# Side-chain swaps in a nanobody against a Campylobacter YceI-like protein

Target, the YceI-like domain of a putative periplasmic protein: MRKFLLLLLFIGFAHADWMQLDKDHTNVGFVAKHLGIANVAGRFEDYDAAIDFNKTTNTIKSLEAVIKVSSINTQNRARDNNLTKEIFFDTKKVKSIVFKMTGDDRGVIYGDLRIKNITKPVKLNYIYNGVAQDDTGVTKYSFSFVGDIKRKDFDVGKDYPTALISDDVRIVIDVEASLRK

Starting nanobody: ELQLVESGGGLVQAGGSLTVSCAASGRIDDYYPMGWSRQAPGKERELVAGITWSGSTRYADSVKGRFTISRDNAKNTLYLQMNSLKPEDTAMYYCAAREFSAGVPTSPDEYDYWGQGTQVTVSG

Folding the sequences together gives this model.
């Protein structure tokens, strides 16, 4: 009786949100080139992620993420507005970018990335940065994701000159998060 | 603004099956984690099942193994297949969606959009 009850409690369900993001110390960023010579950094300011973190191995067991495209910030309001239009992200039709992790191998996270109506497999290098306590005693973990995509593969400015916005886009994401208690 | 309309409720005998549907006014693949909740008279609304864009699902313990949530993005429709129905499943069933979330909501107050509900009554 007691062993059976303990087994049932042990097999119980976990919540979908295993980590709590610290949005004040998280950056969902990207870099493209302008005129082939200048790096132009941007970020998305509104996002959510469900992250199942293995604190024993400091690895990601599962990851799903959603990014609100209209939260794009390239530090140029006219450019940000243009990026929401039909030729680029077309936010009237599809409002979000989504990512679902499909696996990992030796520090590379594989997943399906959807931008607009196009889903493609991508890979991101995973970097565990460390763990510390903040000034309130909360344990914080930090990790990063770095990868490269081609914007035209996702019909983002397909005909827009590569000299003005590079086809290659570097993904640079830095996360600070805590475990849910 | 997303509009949700449930249908398919009715009277069913205990042990029977029923599918309820939720038609959405817009594209449901635009990161509206969606779910079904239910409310019996005199009780609080409770989560029954939820599903993400990627197809990850969650179920209340009371329905796990008997109910299946699914979504058809081409028809902008959410489904709940209910098998092995019990009298305690009798409730008003509500379709819900949360704008801009990666995970299935864990409480009813996390949902942003609600339908008007469809009544499911299990007799016997």
């Amino acid at each position: 009786m007691r062993k059976f009850l303990l087994l049932l409690l042990f097999i119980g369900f976990a919540h979908a949100d295993w980590m709590q993001l610290d949005k004040d110390h998280t950056n969902v960023g990207f870099v493209a080139k302008h005129l082939g010579i200048a790096n132009v950094a941007g970020r998305f300011e509104d996002y959510d992620a469900a992250i199942d973190f293995n604190k024993t191995t400091n690895t990601i067991k599962s990851l799903e993420a959603v990014i609100k495209v209209s939260s794009i910030n390239t530090q140029n309001r006219a450019r940000d507005n243009n990026l929401t239009k039909e030729i680029f992200f077309d936010t009237k039709k599809v409002k979000s970018i989504v990512f679902k992790m499909t696996g990992d191998d030796r520090g590379v996270i594989y997943g399906d990335l959807r931008i607009k109506n196009i889903t493609k497999p991508v890979k991101l290098n995973y970097i565990y940065n460390g763990v510390a306590q903040d000034d309130t005693g909360v344990t914080k973990y930090s990790f990063s994701f770095v990868g490269d995509i081609k914007r035209k593969d996702f019909d983002v400015g397909k005909d827009y000159p590569t000299a003005l916005i590079s086809d290659d886009v570097r993904i640079v994401i830095d996360v600070e998060a805590s475990l849910r208690k | 603004e997303l509009q949700l309309v449930e249908s398919g409720g009715g009277l069913v005998q205990a042990g029977g099956s029923l599918t309820v549907s939720c038609a959405a006014s817009g594209r449901i693949d635009d990161y509206y984690p969606m779910g079904w909740s239910r409310q019996a008279p005199g009780k609080e609304r409770e989560l029954v099942a939820g599903i993400t864009w990627s197809g990850s699902t969650r179920y209340a313990d009371s329905v796990k193994g008997r109910f299946t949530i699914s979504r058809d993005n081409a028809k902008n429709t959410l489904y709940l297949q209910m098998n092995s129905l019990k009298p305690e499943d009798t409730a008003m069933y509500y379709c819900a969606a949360r704008e801009f979330s990666a995970g299935v909501p864990t409480s009813p107050d996390e949902y942003d959009y609600w339908g008007q509900g469809t009544q499911v009554t299990v007799s016997g």

The site comprised target strands bearing Asp48 to Ala50, Glu64 to Lys68, Ser96 to Lys100 and Arg114, with loop residues including Lys95, Asn117 and Arg180. All structures and outcomes were computed predictions, and none came from an experiment. Numbering runs sequentially along each chain, without an antibody scheme. Every swap was made in the binder, and each design was compared with its parent, the best design up to that point.

Design 1. Phe100→Tyr altered a CDR3 ring that rested against target Asp46, Tyr47, Val66, Ile67 and Lys68. The swap was predicted to destabilize the complex. No reliable pose emerged, so the role of the added hydroxyl remained unexplained.

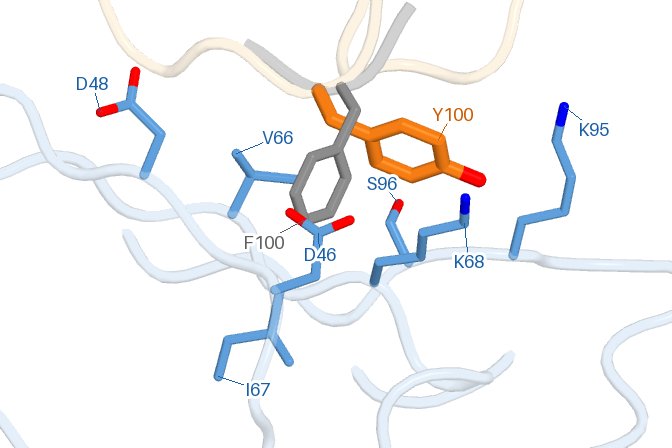
Phe100→Tyr, with the old side chain gray, the new one orange, and target residues including Asp46, Val66 and Lys68 blue. These views use one predicted model apiece and draw its polar contacts as dashes; the text counts only contacts that most of the models share.

Design 2. In Asp29→Leu + Ser54→Tyr + Ser101→Asp + Gly103→Asp, the replaced serines had hydrogen-bonded to target Glu64 and Asp48, respectively, while the other positions made little contact. The set was predicted to weaken binding greatly. The binder could not be placed with confidence, although new carboxylates near target Asp48 may have been repelled.

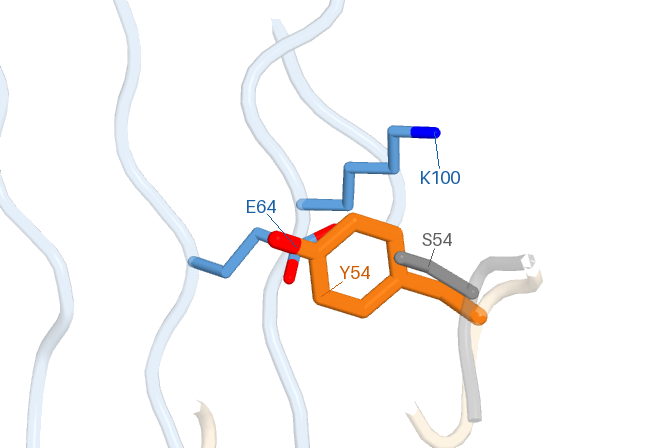
Ser54→Tyr, laid onto the parent's pose, with target Glu64 and Lys100.

Design 3. Phe100→Asn removed the ring lying against target Tyr47, Val66 and their neighbors. The modelled binder gripped less firmly than the parent. Asn100 hydrogen-bonded to target Asp46 and the Lys68 backbone, while contacts with target Ala14 and His15 disappeared. Polar bonds apparently did not replace the fit of the phenyl ring.

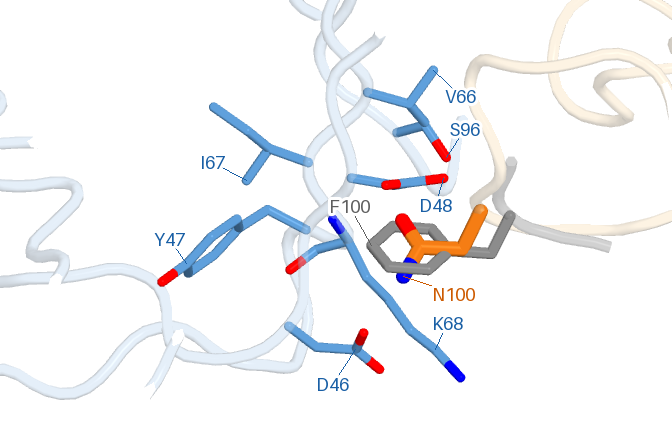
Phe100→Asn with target Asp46, Tyr47, Val66 and Lys68.

Design 4. Tyr31→Gly deleted a CDR1 side chain that covered target Val66, Ser96 and Val98 and hydrogen-bonded to Arg114. The swap seemed to help predicted binding greatly, and this design became the parent. Gly31 only grazed the surface and binder Phe100 lost some packing, but binder Asp29 gained a salt bridge to target Arg114. Binder Arg27 hydrogen-bonded to target Asn117, despite approaching the like charge of Arg114. Removing the ring probably let CDR1 settle where its polar groups could pair with the target.

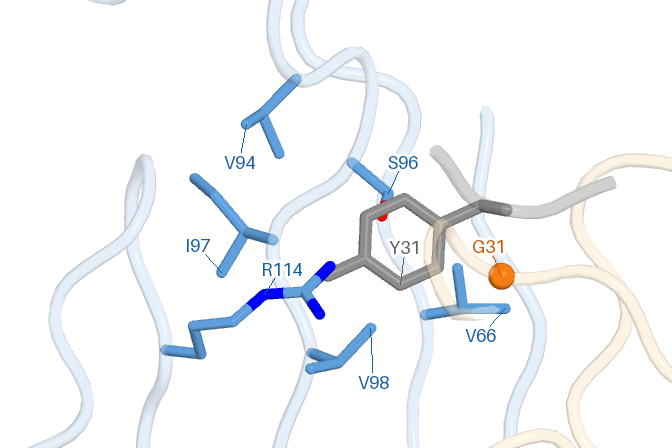
Tyr31→Gly with target Val66, Ser96, Val98 and Arg114.

Design 5. Asp30→Ser replaced a carboxylate that formed a salt bridge with target Arg114 and hydrogen bonds with Ser96 and the Lys95–Ser96 backbone. The computed effect was unfavorable. Ser30 made only marginal contact, and although binder Asp29 took over some of the hydrogen bonds, Arg27 lost its bond to target Asn117. A short, neutral hydroxyl presumably could not sustain the same network.

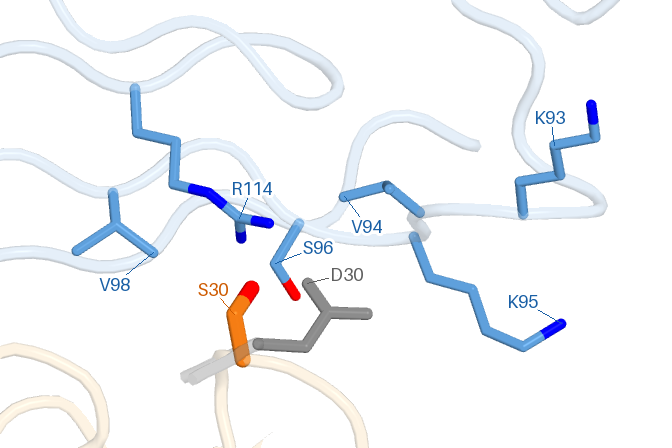
Asp30→Ser with target Lys95, Ser96 and Arg114.

Design 6. Ala102→Pro changed a CDR3 residue that nestled against target Asp48, Ala49 and Ala50 and hydrogen-bonded through its backbone to Asp48. The modelled complex was strongly destabilized. Proline additionally reached target Glu64 and Val66, but neither it nor binder Ser101 bonded to Asp48. Its missing amide hydrogen and extra bulk were both plausible causes.

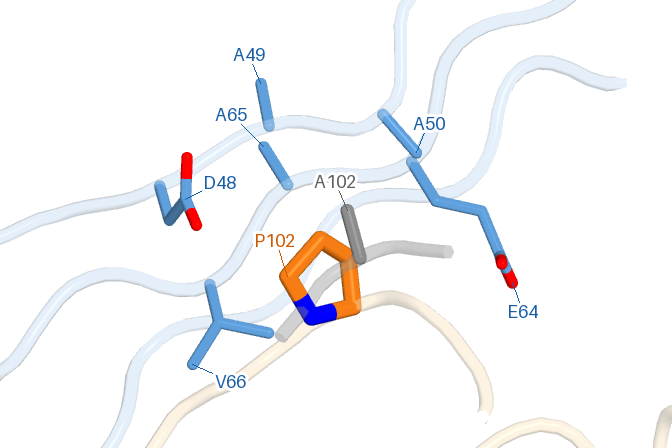
Ala102→Pro with target Asp48, Ala49, Ala50 and Val66.

Design 7. Trp53→Arg + Arg58→Glu + Ser101→Val + Gly103→Arg spanned CDR2 and CDR3. Trp53 had lain against target Val98 and Lys100, Arg58 and Ser101 had bonded to the target's Ala14 backbone and Asp48, respectively, and Gly103 had made little contact. Binding was predicted to weaken sharply. Arg53 and Arg103 sat near target Arg114 and Arg180, respectively. Repulsion and the lost aromatic ring may have outweighed a new salt bridge from binder Glu99 to target Lys95.

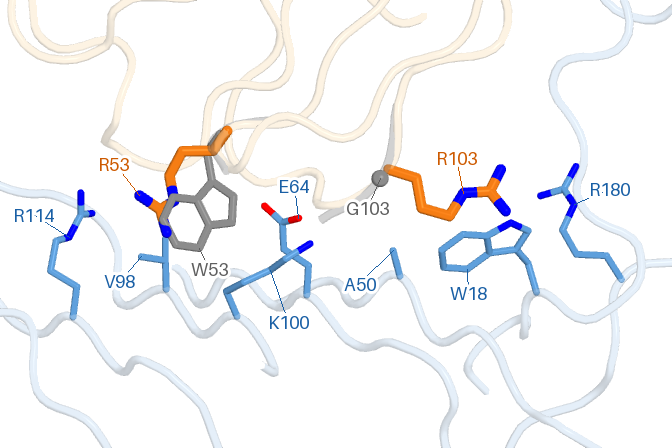
Trp53→Arg + Gly103→Arg with target Val98, Lys100, Arg114 and Arg180.

Design 8. Ser101→Ile removed the hydroxyl that bonded to target Asp48. The resulting binder was expected to grip about as firmly as the parent, which was retained. Ile101 only brushed target Asp48 and Val66, while binder Glu99 paired with target Lys95. Either the serine's bond mattered little or the new salt bridge offset its loss.

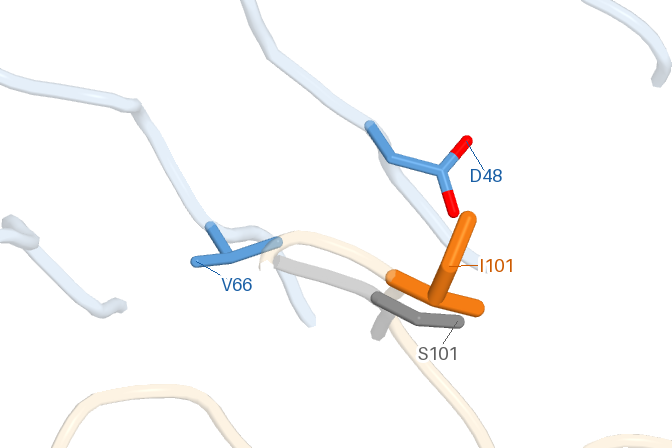
Ser101→Ile with target Asp48 and Val66.

Design 9. Asp30→Trp + Ser54→Ala + Tyr59→Phe + Gly103→Trp changed the aspartate bonded to target Lys95, Ser96 and Arg114, the serine bonded to target Glu64 and Lys100, and two lightly engaged positions. In the prediction, the set seemed to hurt binding. The pose shifted, with Trp30 against target Arg114 and Trp103 against target Trp18, Ala49, Ala50 and Arg180. Binder Asp29 also lost its salt bridge, suggesting that added bulk did not compensate for the disrupted CDR1 network.

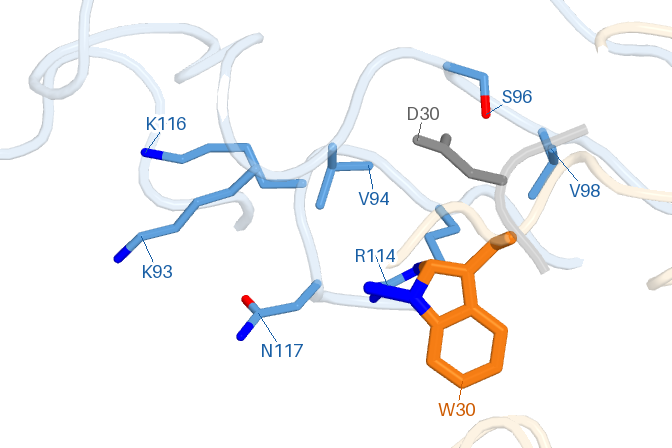
Asp30→Trp with target Val94, Ser96 and Arg114.

Design 10. In Ser56→Asp + Arg58→Ser + Gly103→Asp + Thr106→Ser, the original Ser56 had bonded to target Glu64, Arg58 and Thr106 had engaged the target's Phe13–Ala14 segment, and Gly103 had skimmed the surface. The computed verdict was unfavorable. Asp103 formed a salt bridge with target Arg180, but Asp56 faced the like charge of target Glu64, and contacts with target Ile11 to Ala14 were lost. Either drawback could have contributed.

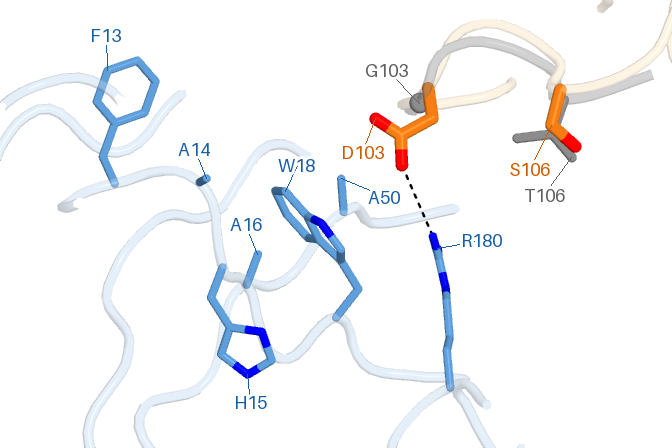
Thr106→Ser + Gly103→Asp with target Phe13, Ala14 and Arg180.

Design 11. Arg58→Glu + Ser101→Val + Gly103→Arg + Val104→Met replaced residues that touched target Phe13 (Arg58 and Val104), bonded to target Asp48 (Ser101) or lay loosely beside it (Gly103). The set was predicted to stabilize the complex and was carried forward as the new parent. Arg103 formed a salt bridge with target Asp48 and lay against Ala50 and, despite the like charge, Arg180. Binder Glu99 paired with target Lys95, while Glu58 and Met104 made no lasting contact. The salt bridges may explain the gain, although no swap was isolated. Design 7 had shared three of these swaps, which implicated Trp53→Arg in its result, though it also lacked Met104.

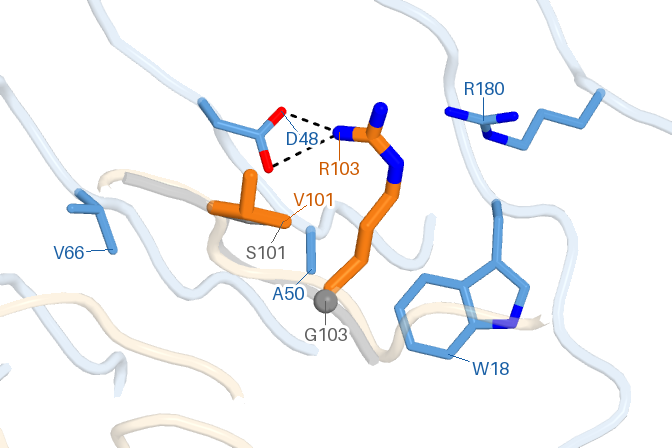
Gly103→Arg + Ser101→Val with target Asp48, Ala50, Val66 and Arg180.

Design 12. Arg27→Lys + Asp30→Asn + Trp53→Leu + Phe100→Leu altered CDR1 residues bonded to target Asn117, Lys95, Ser96 and Arg114, together with both rings flanking target Val66. Binding was predicted to be much weaker. No dependable pose was obtained. The swaps looked conservative but removed a charge and considerable aromatic surface, either of which might have mattered.

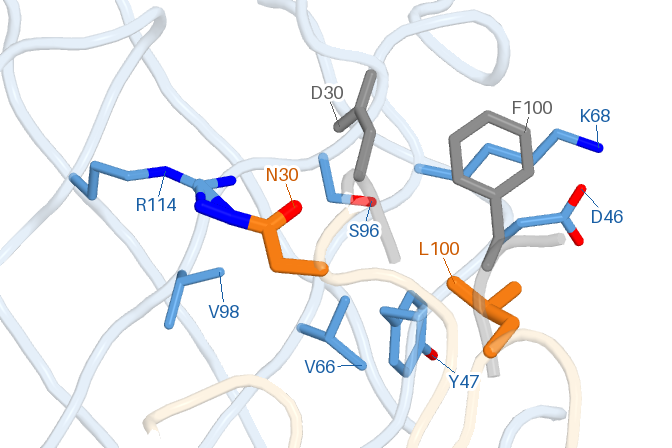
Asp30→Asn + Phe100→Leu with target Val66, Lys68, Ser96 and Arg114.

Design 13. Arg27→Pro + Asp29→Gly + Asp30→Ser + Phe100→Arg replaced the partner of target Asn117, both aspartates paired with target Arg114, and the ring beside target Lys68 and Lys95. The predicted grip was far less firm than the parent's. The binder's placement was uncertain, but losing acidic groups and adding an arginine near lysines would be expected to suit this basic patch poorly.

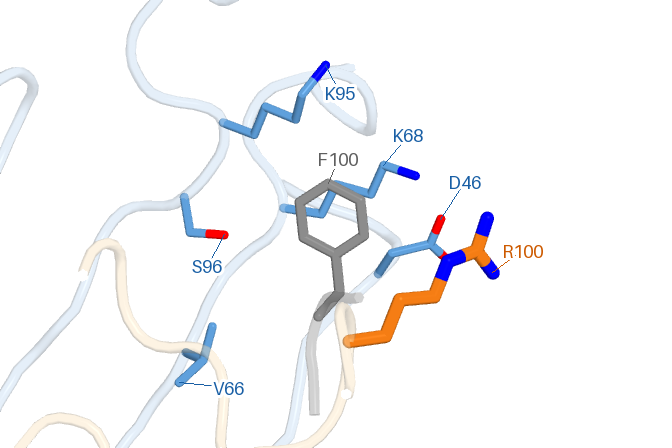
Phe100→Arg with target Val66, Lys68 and Lys95.

Design 14. Ala102→Val enlarged the side chain seated against target Asp48 and Ala49. This single swap seemed to hurt predicted binding severely. Val102 kept the backbone bond to target Asp48 but now contacted Ala50, Glu64, Ala65 and Val66. Binder Trp53 lost contact with target Val66, and binder Arg103 no longer rested against target Arg180. Together with the proline result, this suggested that the position had room for only a small residue.

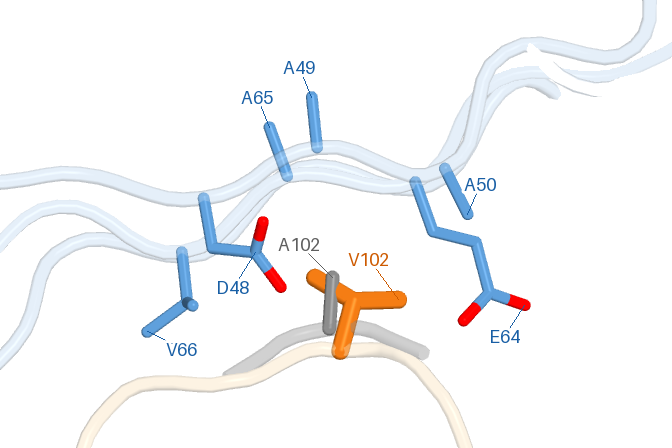
Ala102→Val with target Asp48, Ala50, Glu64 and Val66.

Design 15. Gly31→Tyr + Trp53→Phe + Val101→Gly + Arg103→Gly changed the tryptophan spanning target Val66 and Val98 to Lys100, the arginine paired with target Asp48, and two residues in glancing contact. The computed effect was strongly unfavorable. Tyr31 met target Lys95, Phe53 lay toward target Glu64 and Ala65, and the salt bridges to target Asp48 and Lys95 vanished. Those losses and the restored bulk at position 31 were plausible but inseparable causes.

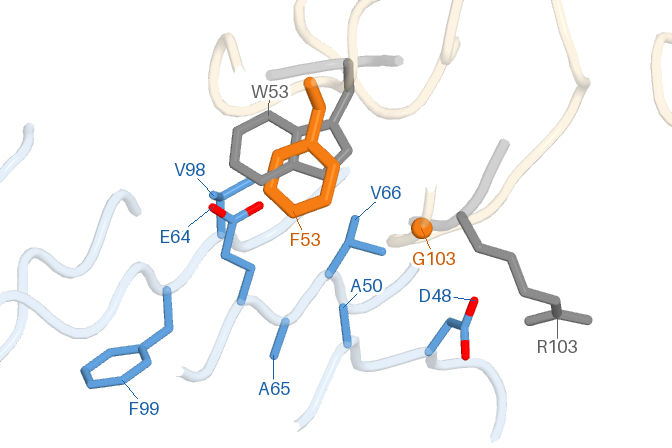
Trp53→Phe + Arg103→Gly with target Asp48, Glu64, Val66 and Val98.

Design 16. Gly31→Tyr + Trp53→Arg + Pro108→Leu + Asp109→Glu replaced the glycine near target Ser96, the tryptophan over target Val66 and Val98, and two CDR3 residues without persistent contacts. The predicted outcome was a much less stable complex. Tyr31 hydrogen-bonded to target Lys95, which lost its salt bridge to binder Glu99. Arg53 still touched target Val98 but approached Arg114, as in design 7. Reduced packing and charge repulsion probably contributed, though neither was tested alone.

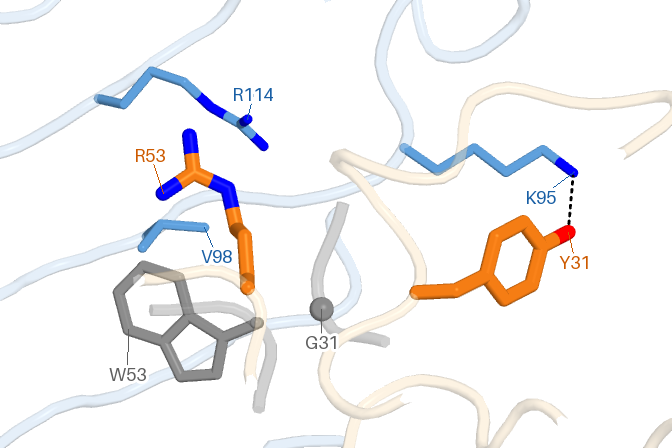
Trp53→Arg + Gly31→Tyr, with the parent laid onto the new pose, beside target Lys95, Val98 and Arg114.

The best design overall was design 11, which carried Tyr31→Gly + Arg58→Glu + Ser101→Val + Gly103→Arg + Val104→Met. It was predicted to bind far better than the starting nanobody, and its interface was modelled with confidence.

Final sequence: ELQLVESGGGLVQAGGSLTVSCAASGRIDDGYPMGWSRQAPGKERELVAGITWSGSTEYADSVKGRFTISRDNAKNTLYLQMNSLKPEDTAMYYCAAREFVARMPTSPDEYDYWGQGTQVTVSG

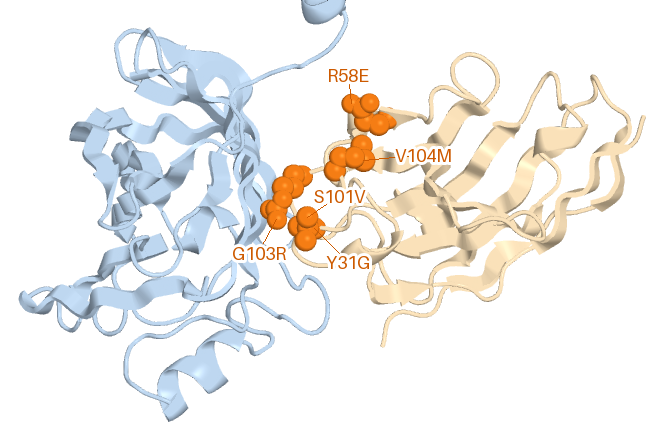
The final complex, with the target pale blue, the binder pale orange, and side chains that differ from the start as orange spheres.

Against this target, the predictions favored an acidic CDR1, with Asp29 and Asp30 paired to target Arg114, Asp30 also bonded to the target's Lys95–Ser96 backbone, and Arg27 reaching target Asn117. They favored small residues at two binder positions: glycine at 31, the only gain traced to a single swap, and alanine at 102, whose backbone bonded to target Asp48. The binder's aromatic Trp53 and Phe100 covered the strands around target Val66. Binder Ser54, Glu99 and Arg103 supplied polar partners for target Glu64, Lys95 and Asp48, respectively, although their separate contributions were unresolved. Binder position 101 tolerated a branched hydrophobic residue.

The predictions disfavored bulk at binder positions 31 and 102, loss of the Asp30 carboxylate, and tyrosine or asparagine in place of Phe100. Every design that replaced Trp53 or put an acid beside target Glu64 also fared worse, though always alongside other swaps. Additional contacts alone did not ensure better predicted binding, particularly when existing salt bridges or aromatic packing were lost in exchange.